The target is a DUF2314 domain-containing protein from Frankia, possibly a single domain of it. Its site spans several strands and their neighbouring loops, mixing hydrophobic side chains with charged ones, particularly arginines.

Target sequence: MARDQAVFAARSRLVDVRRRFLGRDLPPLGTLIVRHQVAVPDGAEWPWALVSSWQHATLLGGRSLNDGAHPSVAHIRMGRPLRIRSADVVDWAIIDARGEIVEGAWTRRLRAPADTTA

Starting minibinder, 93 residues: SIRERVRRLQAKLRRRFGRNPIVFLFPQPDAEEPDIVILIKARNGHIMFVVSPEGILRVYAEDGRKAELSLAEAGLSEDDAIVDYIDRVVRAS

Backbone model:
Amino acid sequence: MARDQAVFAARSRLVDVRRRFLGRDLPPLGTLIVRHQVAVPDGAEWPWALVSSWQHATLLGGRSLNDGAHPSVAHIRMGRPLRIRSADVVDWAIIDARGEIVEGAWTRRLRAPADTTA
Amino acid sequence: SIRERVRRLQAKLRRRFGRNPIVFLFPQPDAEEPDIVILIKARNGHIMFVVSPEGILRVYAEDGRKAELSLAEAGLSEDDAIVDYIDRVVRAS
């Protein structure tokens, strides 16, 4: 319930977030991070990534801000480049020049679900 | 406070690198304190520096090179020393 509402709130704003990212309408020296779902055998993980590009609406380029915990996603490593489908984005946050989250982070206190059956 | 530390680190890094550095707090799941993330564009791509609350500095270069060190063991406990180390890493890349 709370998880679905938080994900919905984040995802319903993604078109606007992308427009602001591409239009440099973030705070000066600001940055965009996204949280995305990756499937693992017994559930999902929700790592964060720093967004470096979003030229196509469906595909983000970034660098991971987490290590993958499950062995099946050991390729997810902090600092490593990755591609993220926008369909897999569950949250986002805008960070200002002071290093503070000023928008987003709807799922900040939530964890990925244990059951990933669609 | 951790926010004041981030501001001081950003100011010190901006003196060295201009508007290049991005410094932000990243909350790790299950941790009480966030990591400090520093991203700097160097000659051959970005280098990410991550300072954990436990005092571990991790370095990730775009070409896949990485390093991990204890700030206390490396003599980098003060922010000026961390900034000098970062400057050396960026200059060497």

All structures and binding outcomes here were computed, not measured. Edits refer to the binder, and each design was compared with its parent, the best design up to that point.

The predicted result of Arg19Leu was an improvement. Both side chains lay against target Leu29 from a binder loop, and leucine probably made the better partner for that nonpolar surface. The edit was carried forward.

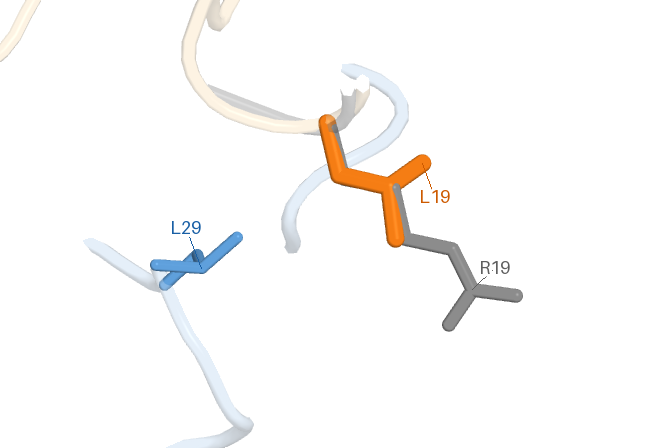
Arg19Leu beside target Leu29, with the old side chain gray, the new one orange and the target residue blue. These views use one predicted model apiece and draw its polar contacts as dashes; a bond that most other predictions lack is treated as absent in the text.

The binder was next altered by Glu62Asp, and its modelled grip stayed about the same. The loop glutamate had only grazed target Arg63, whereas aspartate formed a salt bridge with it. That pairing brought no evident benefit, and the parent was retained.

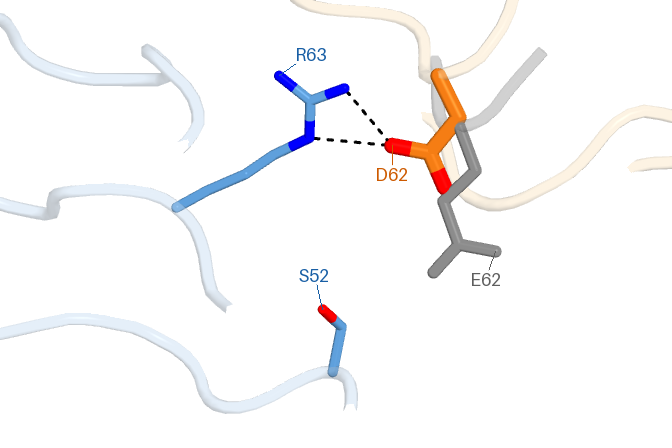
Glu62Asp with target Ser52 and Arg63.

The Gln28Asp design was predicted to keep roughly the parent's affinity. The loop glutamine had hydrogen-bonded to target Asn66 and the backbone of Leu65, while aspartate merely brushed target Arg108. Those bonds apparently added little, perhaps because water could replace them.

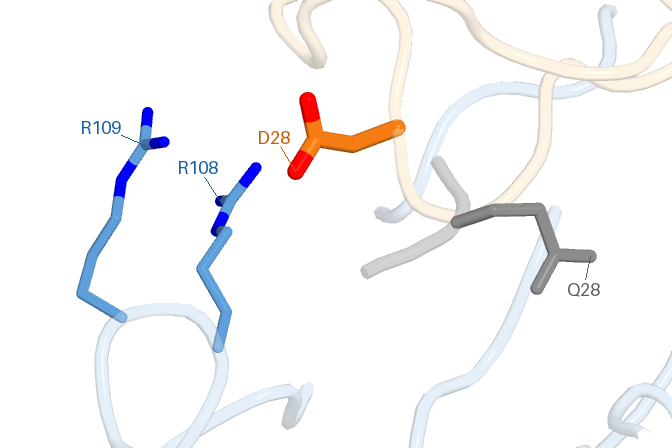
Gln28Asp with target Arg108 and Arg109.

In this binder, Ile22Thr did not appreciably alter computed binding. Isoleucine on the first strand had skimmed target Leu29, and threonine lightly touched Leu29 and Thr31. Such marginal contact may explain why a polar side chain was tolerated.

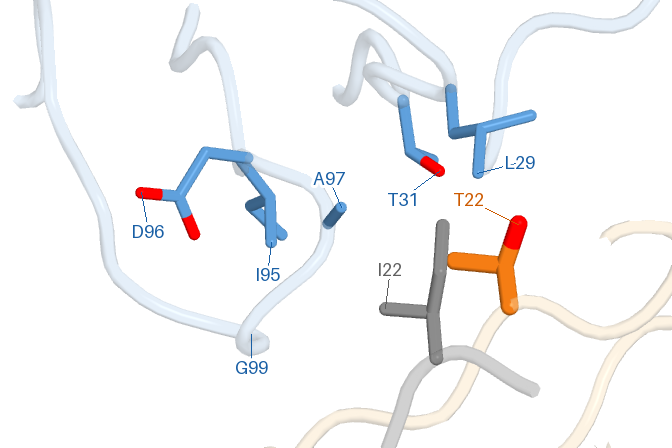
Ile22Thr among target residues including Leu29, Thr31 and Ile95.

Following Val23Ser+Phe24Tyr, the complex showed severely impaired predicted binding. On the parent's first strand, Val23 had grazed target Arg98 and Gly99, and Phe24 had rested against Ile95 and Gly99. The variant could not be placed reliably on the target, and this design alone could not separate the two edits.

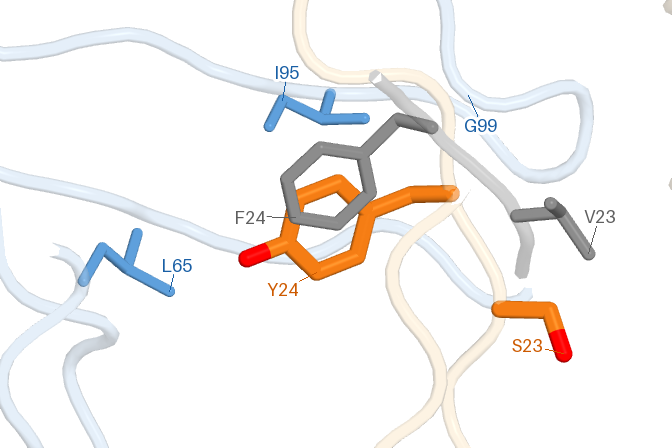
Val23Ser+Phe24Tyr with target Leu65, Ile95 and Gly99.

For Phe26Tyr, the prediction was a setback. The ring, also on the first strand, kept its contacts with target Trp48, Leu65 and Asn66 and added a hydrogen bond to Asn66. Accommodating a hydroxyl at the ring's tip may have cost more than that bond repaid.

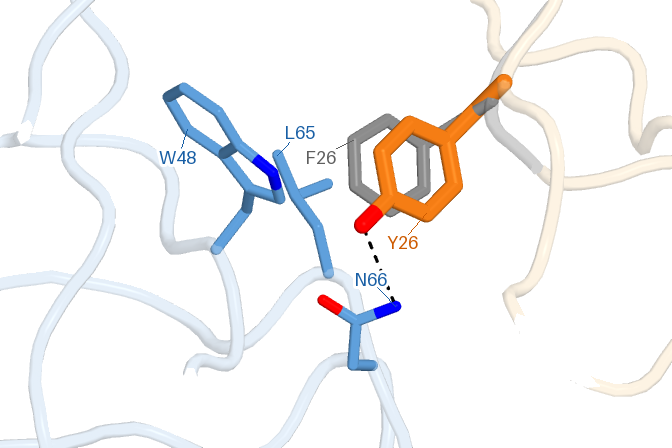
Phe26Tyr with target Trp48, Leu65 and Asn66.

Altering the binder by Phe24Tyr alone greatly loosened its modelled grip. Where phenylalanine had met target Ile95 and Gly99, tyrosine yielded no trustworthy bound arrangement. This edit was therefore sufficient for a large loss without Val23Ser, plausibly because a snug, nonpolar site could not accept the hydroxyl.

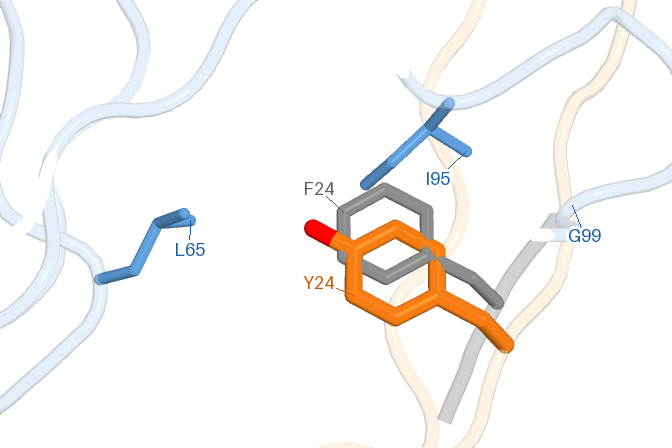
Phe24Tyr with target Leu65, Ile95 and Gly99.

The Leu39Asp design was predicted to gain a great deal of affinity. Aspartate on the second strand preserved leucine's contact with target Leu50 and added a salt bridge to target Arg63. Binder His46 also engaged Arg63, and binder Leu25 gained a backbone hydrogen bond with target Gly99. Pairing the arginine's charge at the edge of the hydrophobic patch was the likely benefit. This design became the parent.

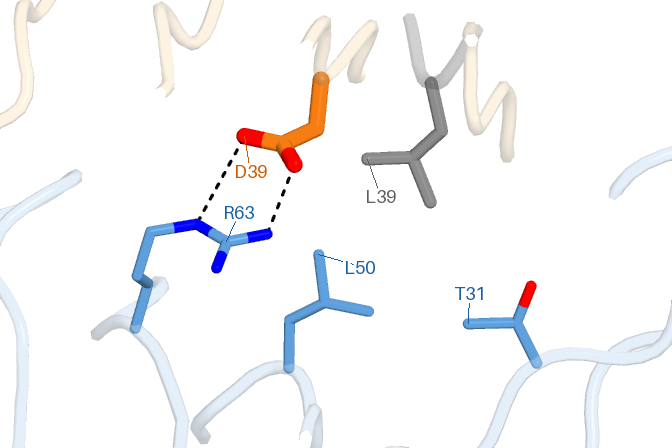
Leu39Asp with target Thr31, Leu50 and Arg63.

In the new parent, Asp39Asn sharply reduced computed binding. Asparagine still touched target Leu50 but lost the salt bridge to Arg63, and binder Asp30 lost its bridge to target Arg111. Because the amide is nearly the same size as the acid, the comparison pointed to charge as the valuable feature at position 39.

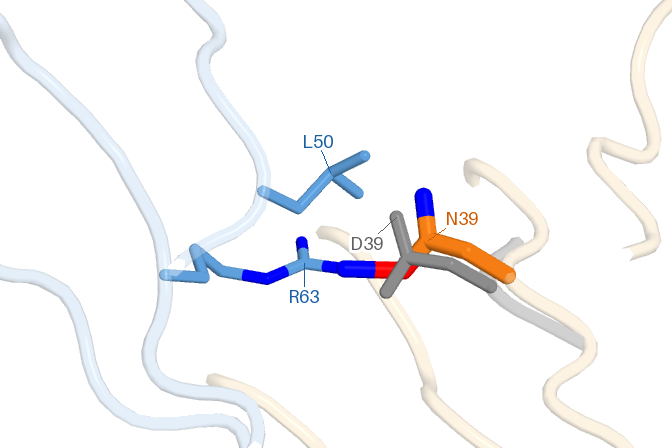
Asp39Asn with target Leu50 and Arg63.

Following Phe26Thr, predicted binding was much weaker. Phenylalanine had covered target Ile33, Trp48 and Leu65, whereas threonine made no lasting contact. Binder Pro27 picked up Ile33 and Trp48, but the backbone bond to target Gly99 disappeared. Threonine was probably too short to stand in for a ring.

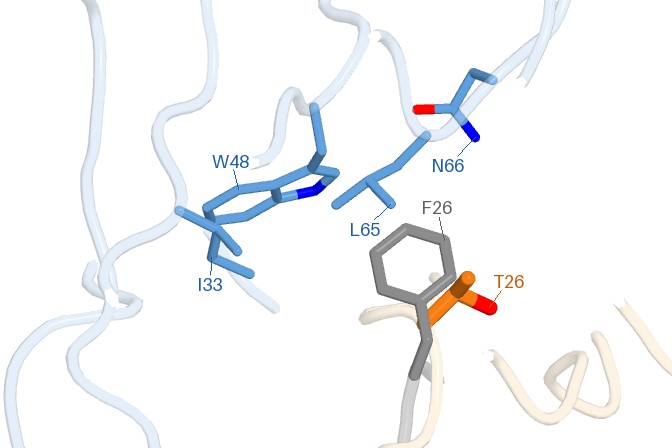
Phe26Thr with target Ile33, Trp48, Leu65 and Asn66.

The computed verdict on Gly64Tyr was a setback. Glycine on the fifth strand had scarcely reached target Arg80, and tyrosine lay against it. However, the backbone of binder Glu62 lost its hydrogen bond to Arg80, and binder Asp30 lost its salt bridge. The added bulk may have disturbed the surrounding fit.

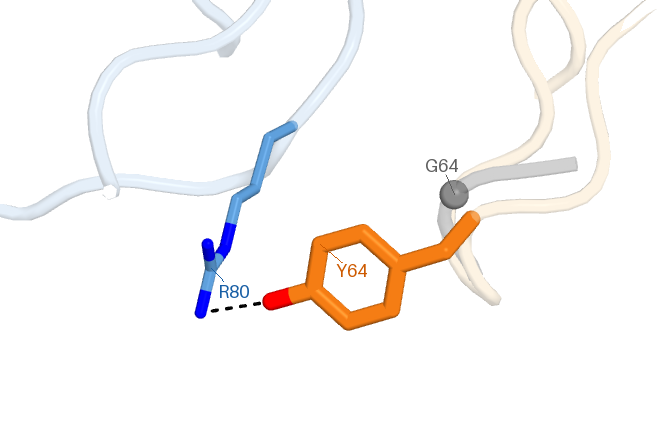
Gly64Tyr with target Arg80.

With Phe26His, the binder's modelled grip remained much as it was. Histidine gave up target Ile33 and Trp48 but stayed against Leu65 and hydrogen-bonded to its backbone. As with threonine, binder Pro27 took over the vacated contacts and the bond to target Gly99 was lost. A compact ring that still engaged Leu65 may explain why histidine fared better than threonine. The parent kept phenylalanine.

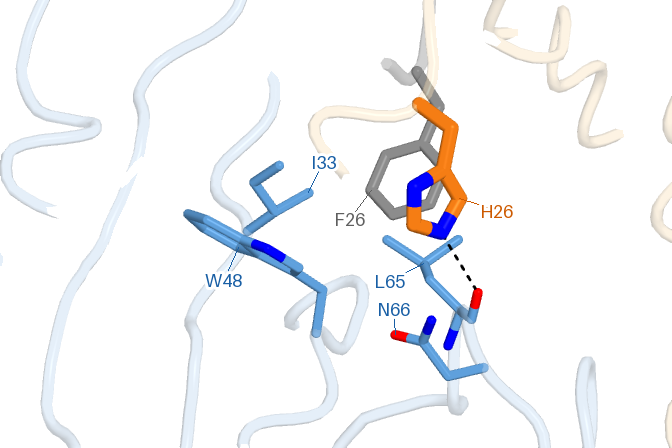
Phe26His with target Ile33, Trp48, Leu65 and Asn66.

The Asp30Phe design was predicted to hold about the same affinity as the parent. In this loop, a salt bridge with target Arg111 gave way to a ring lying against the same arginine. Either the two interactions were comparable or neither mattered much.

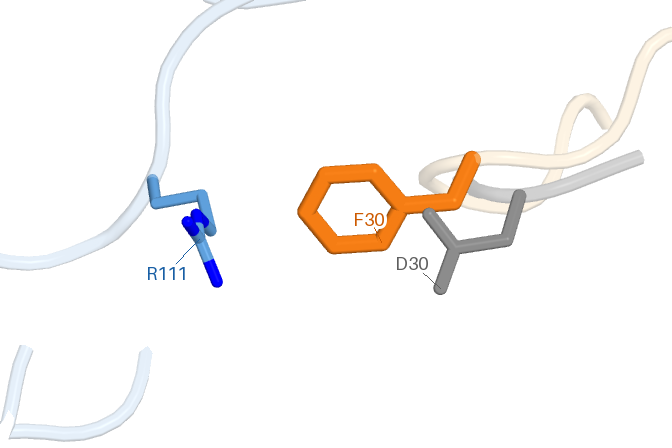
Asp30Phe with target Arg111.

In the same parent, Asp30Gly+Met48Arg greatly reduced predicted binding. Asp30 had paired with target Arg111, and Met48 on the third strand had nestled against target Leu65 and Gly79. No dependable complex emerged for the variant. A positive charge on that nonpolar patch near target Arg63 was a plausible cause, but glycine could also have loosened the loop, and neither edit was tested alone.

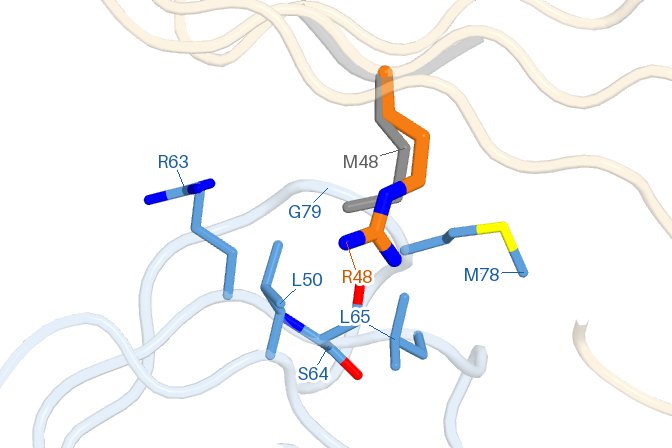
Met48Arg among target residues including Arg63, Leu65, Met78 and Gly79.

Following Val6Leu+Tyr60Ala, the complex showed improved computed binding. On the first helix, valine had grazed target Arg98, whereas the longer leucine settled against Gly99. On the fourth strand, alanine retained tyrosine's contact with target Met78. Binder Phe24 also gained target Ile33 and Leu50, and binder Phe26 regained target Asn66, suggesting better seating of the central rings. Neither edit could be credited separately, and both were carried forward.

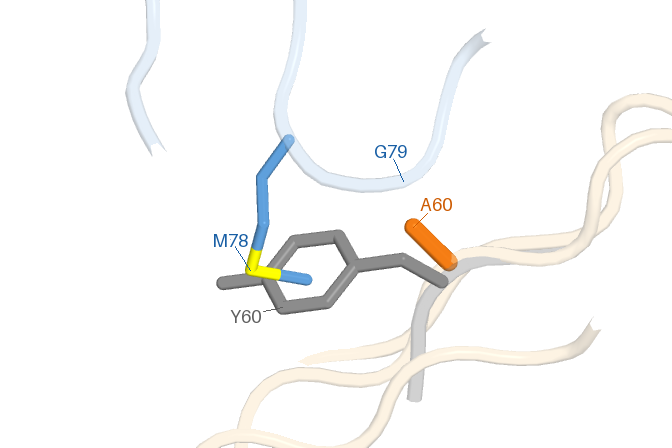
Tyr60Ala with target Met78 and Gly79.

For Leu25Phe, the prediction was a neutral change. This first-strand residue kept its backbone hydrogen bond with target Gly99, and the ring added contact with Glu100. Binder Leu6 and Ile22 lost their contacts with target Gly99 and Leu50, respectively, which may have cancelled any gain.

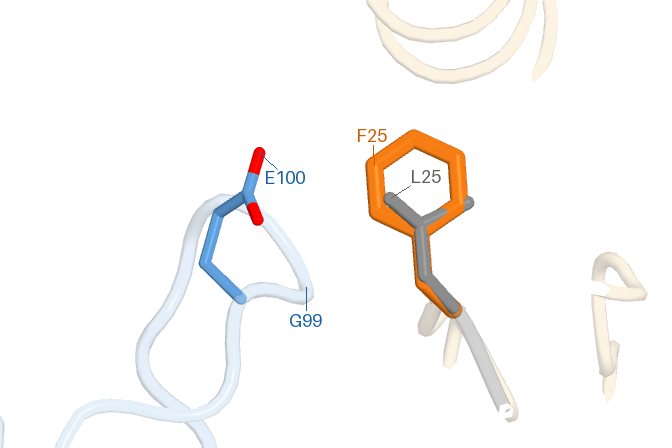
Leu25Phe with target Gly99 and Glu100.

The binder was altered by Pro29Gln+Val37Leu, leaving its modelled grip essentially unchanged. Loop position 29 traded contact with target Leu110 for a hydrogen bond to Arg35, while position 37 on the second strand touched target Leu65 with either side chain. The exchanges appeared to balance, and neither edit was kept.

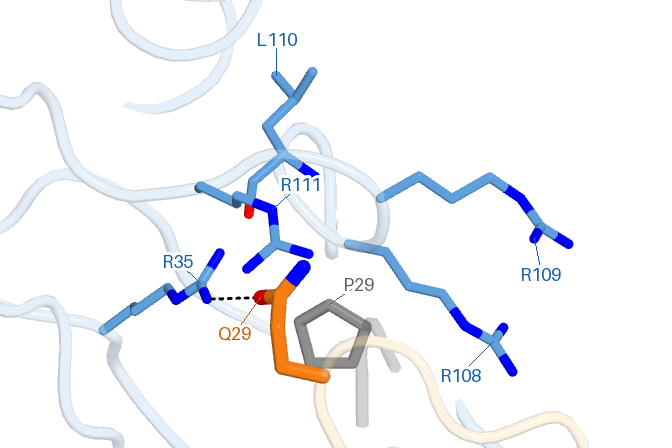
Pro29Gln among target residues including Arg35 and Leu110.

The best design overall was Val6Leu+Arg19Leu+Leu39Asp+Tyr60Ala, which had a confidently modelled interface and was predicted to bind far better than the start.

Its sequence: SIRERLRRLQAKLRRRFGLNPIVFLFPQPDAEEPDIVIDIKARNGHIMFVVSPEGILRVAAEDGRKAELSLAEAGLSEDDAIVDYIDRVVRAS

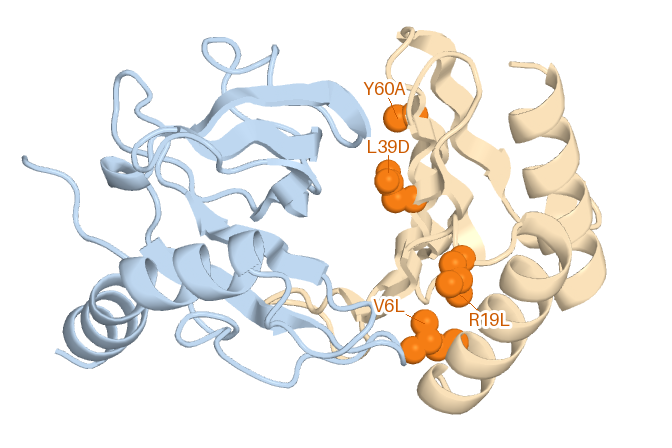
The final complex, with the target pale blue, the binder pale orange and the side chains that differ from the start as orange spheres.

For this target, the predictions favored a hydrophobic sheet face with a well-placed acid. Binder Phe24 covered target Ile33, Leu50, Leu65 and Ile95, binder Phe26 reached Trp48, and the backbone between the two rings bonded to target Gly99. Position 26 needed a compact ring, with histidine an acceptable substitute. Position 39 called for a negative charge facing target Arg63. Around this core, the predictions preferred binder Leu19 against target Leu29, along with the binder pair Leu6 and Ala60, while positions 22, 25, 28, 29, 30, 37 and 62 accepted some variation without gain. The edits to avoid were tyrosine at 24, 26 or 64, threonine at 26, loss of the charge at 39, and Asp30Gly combined with Met48Arg.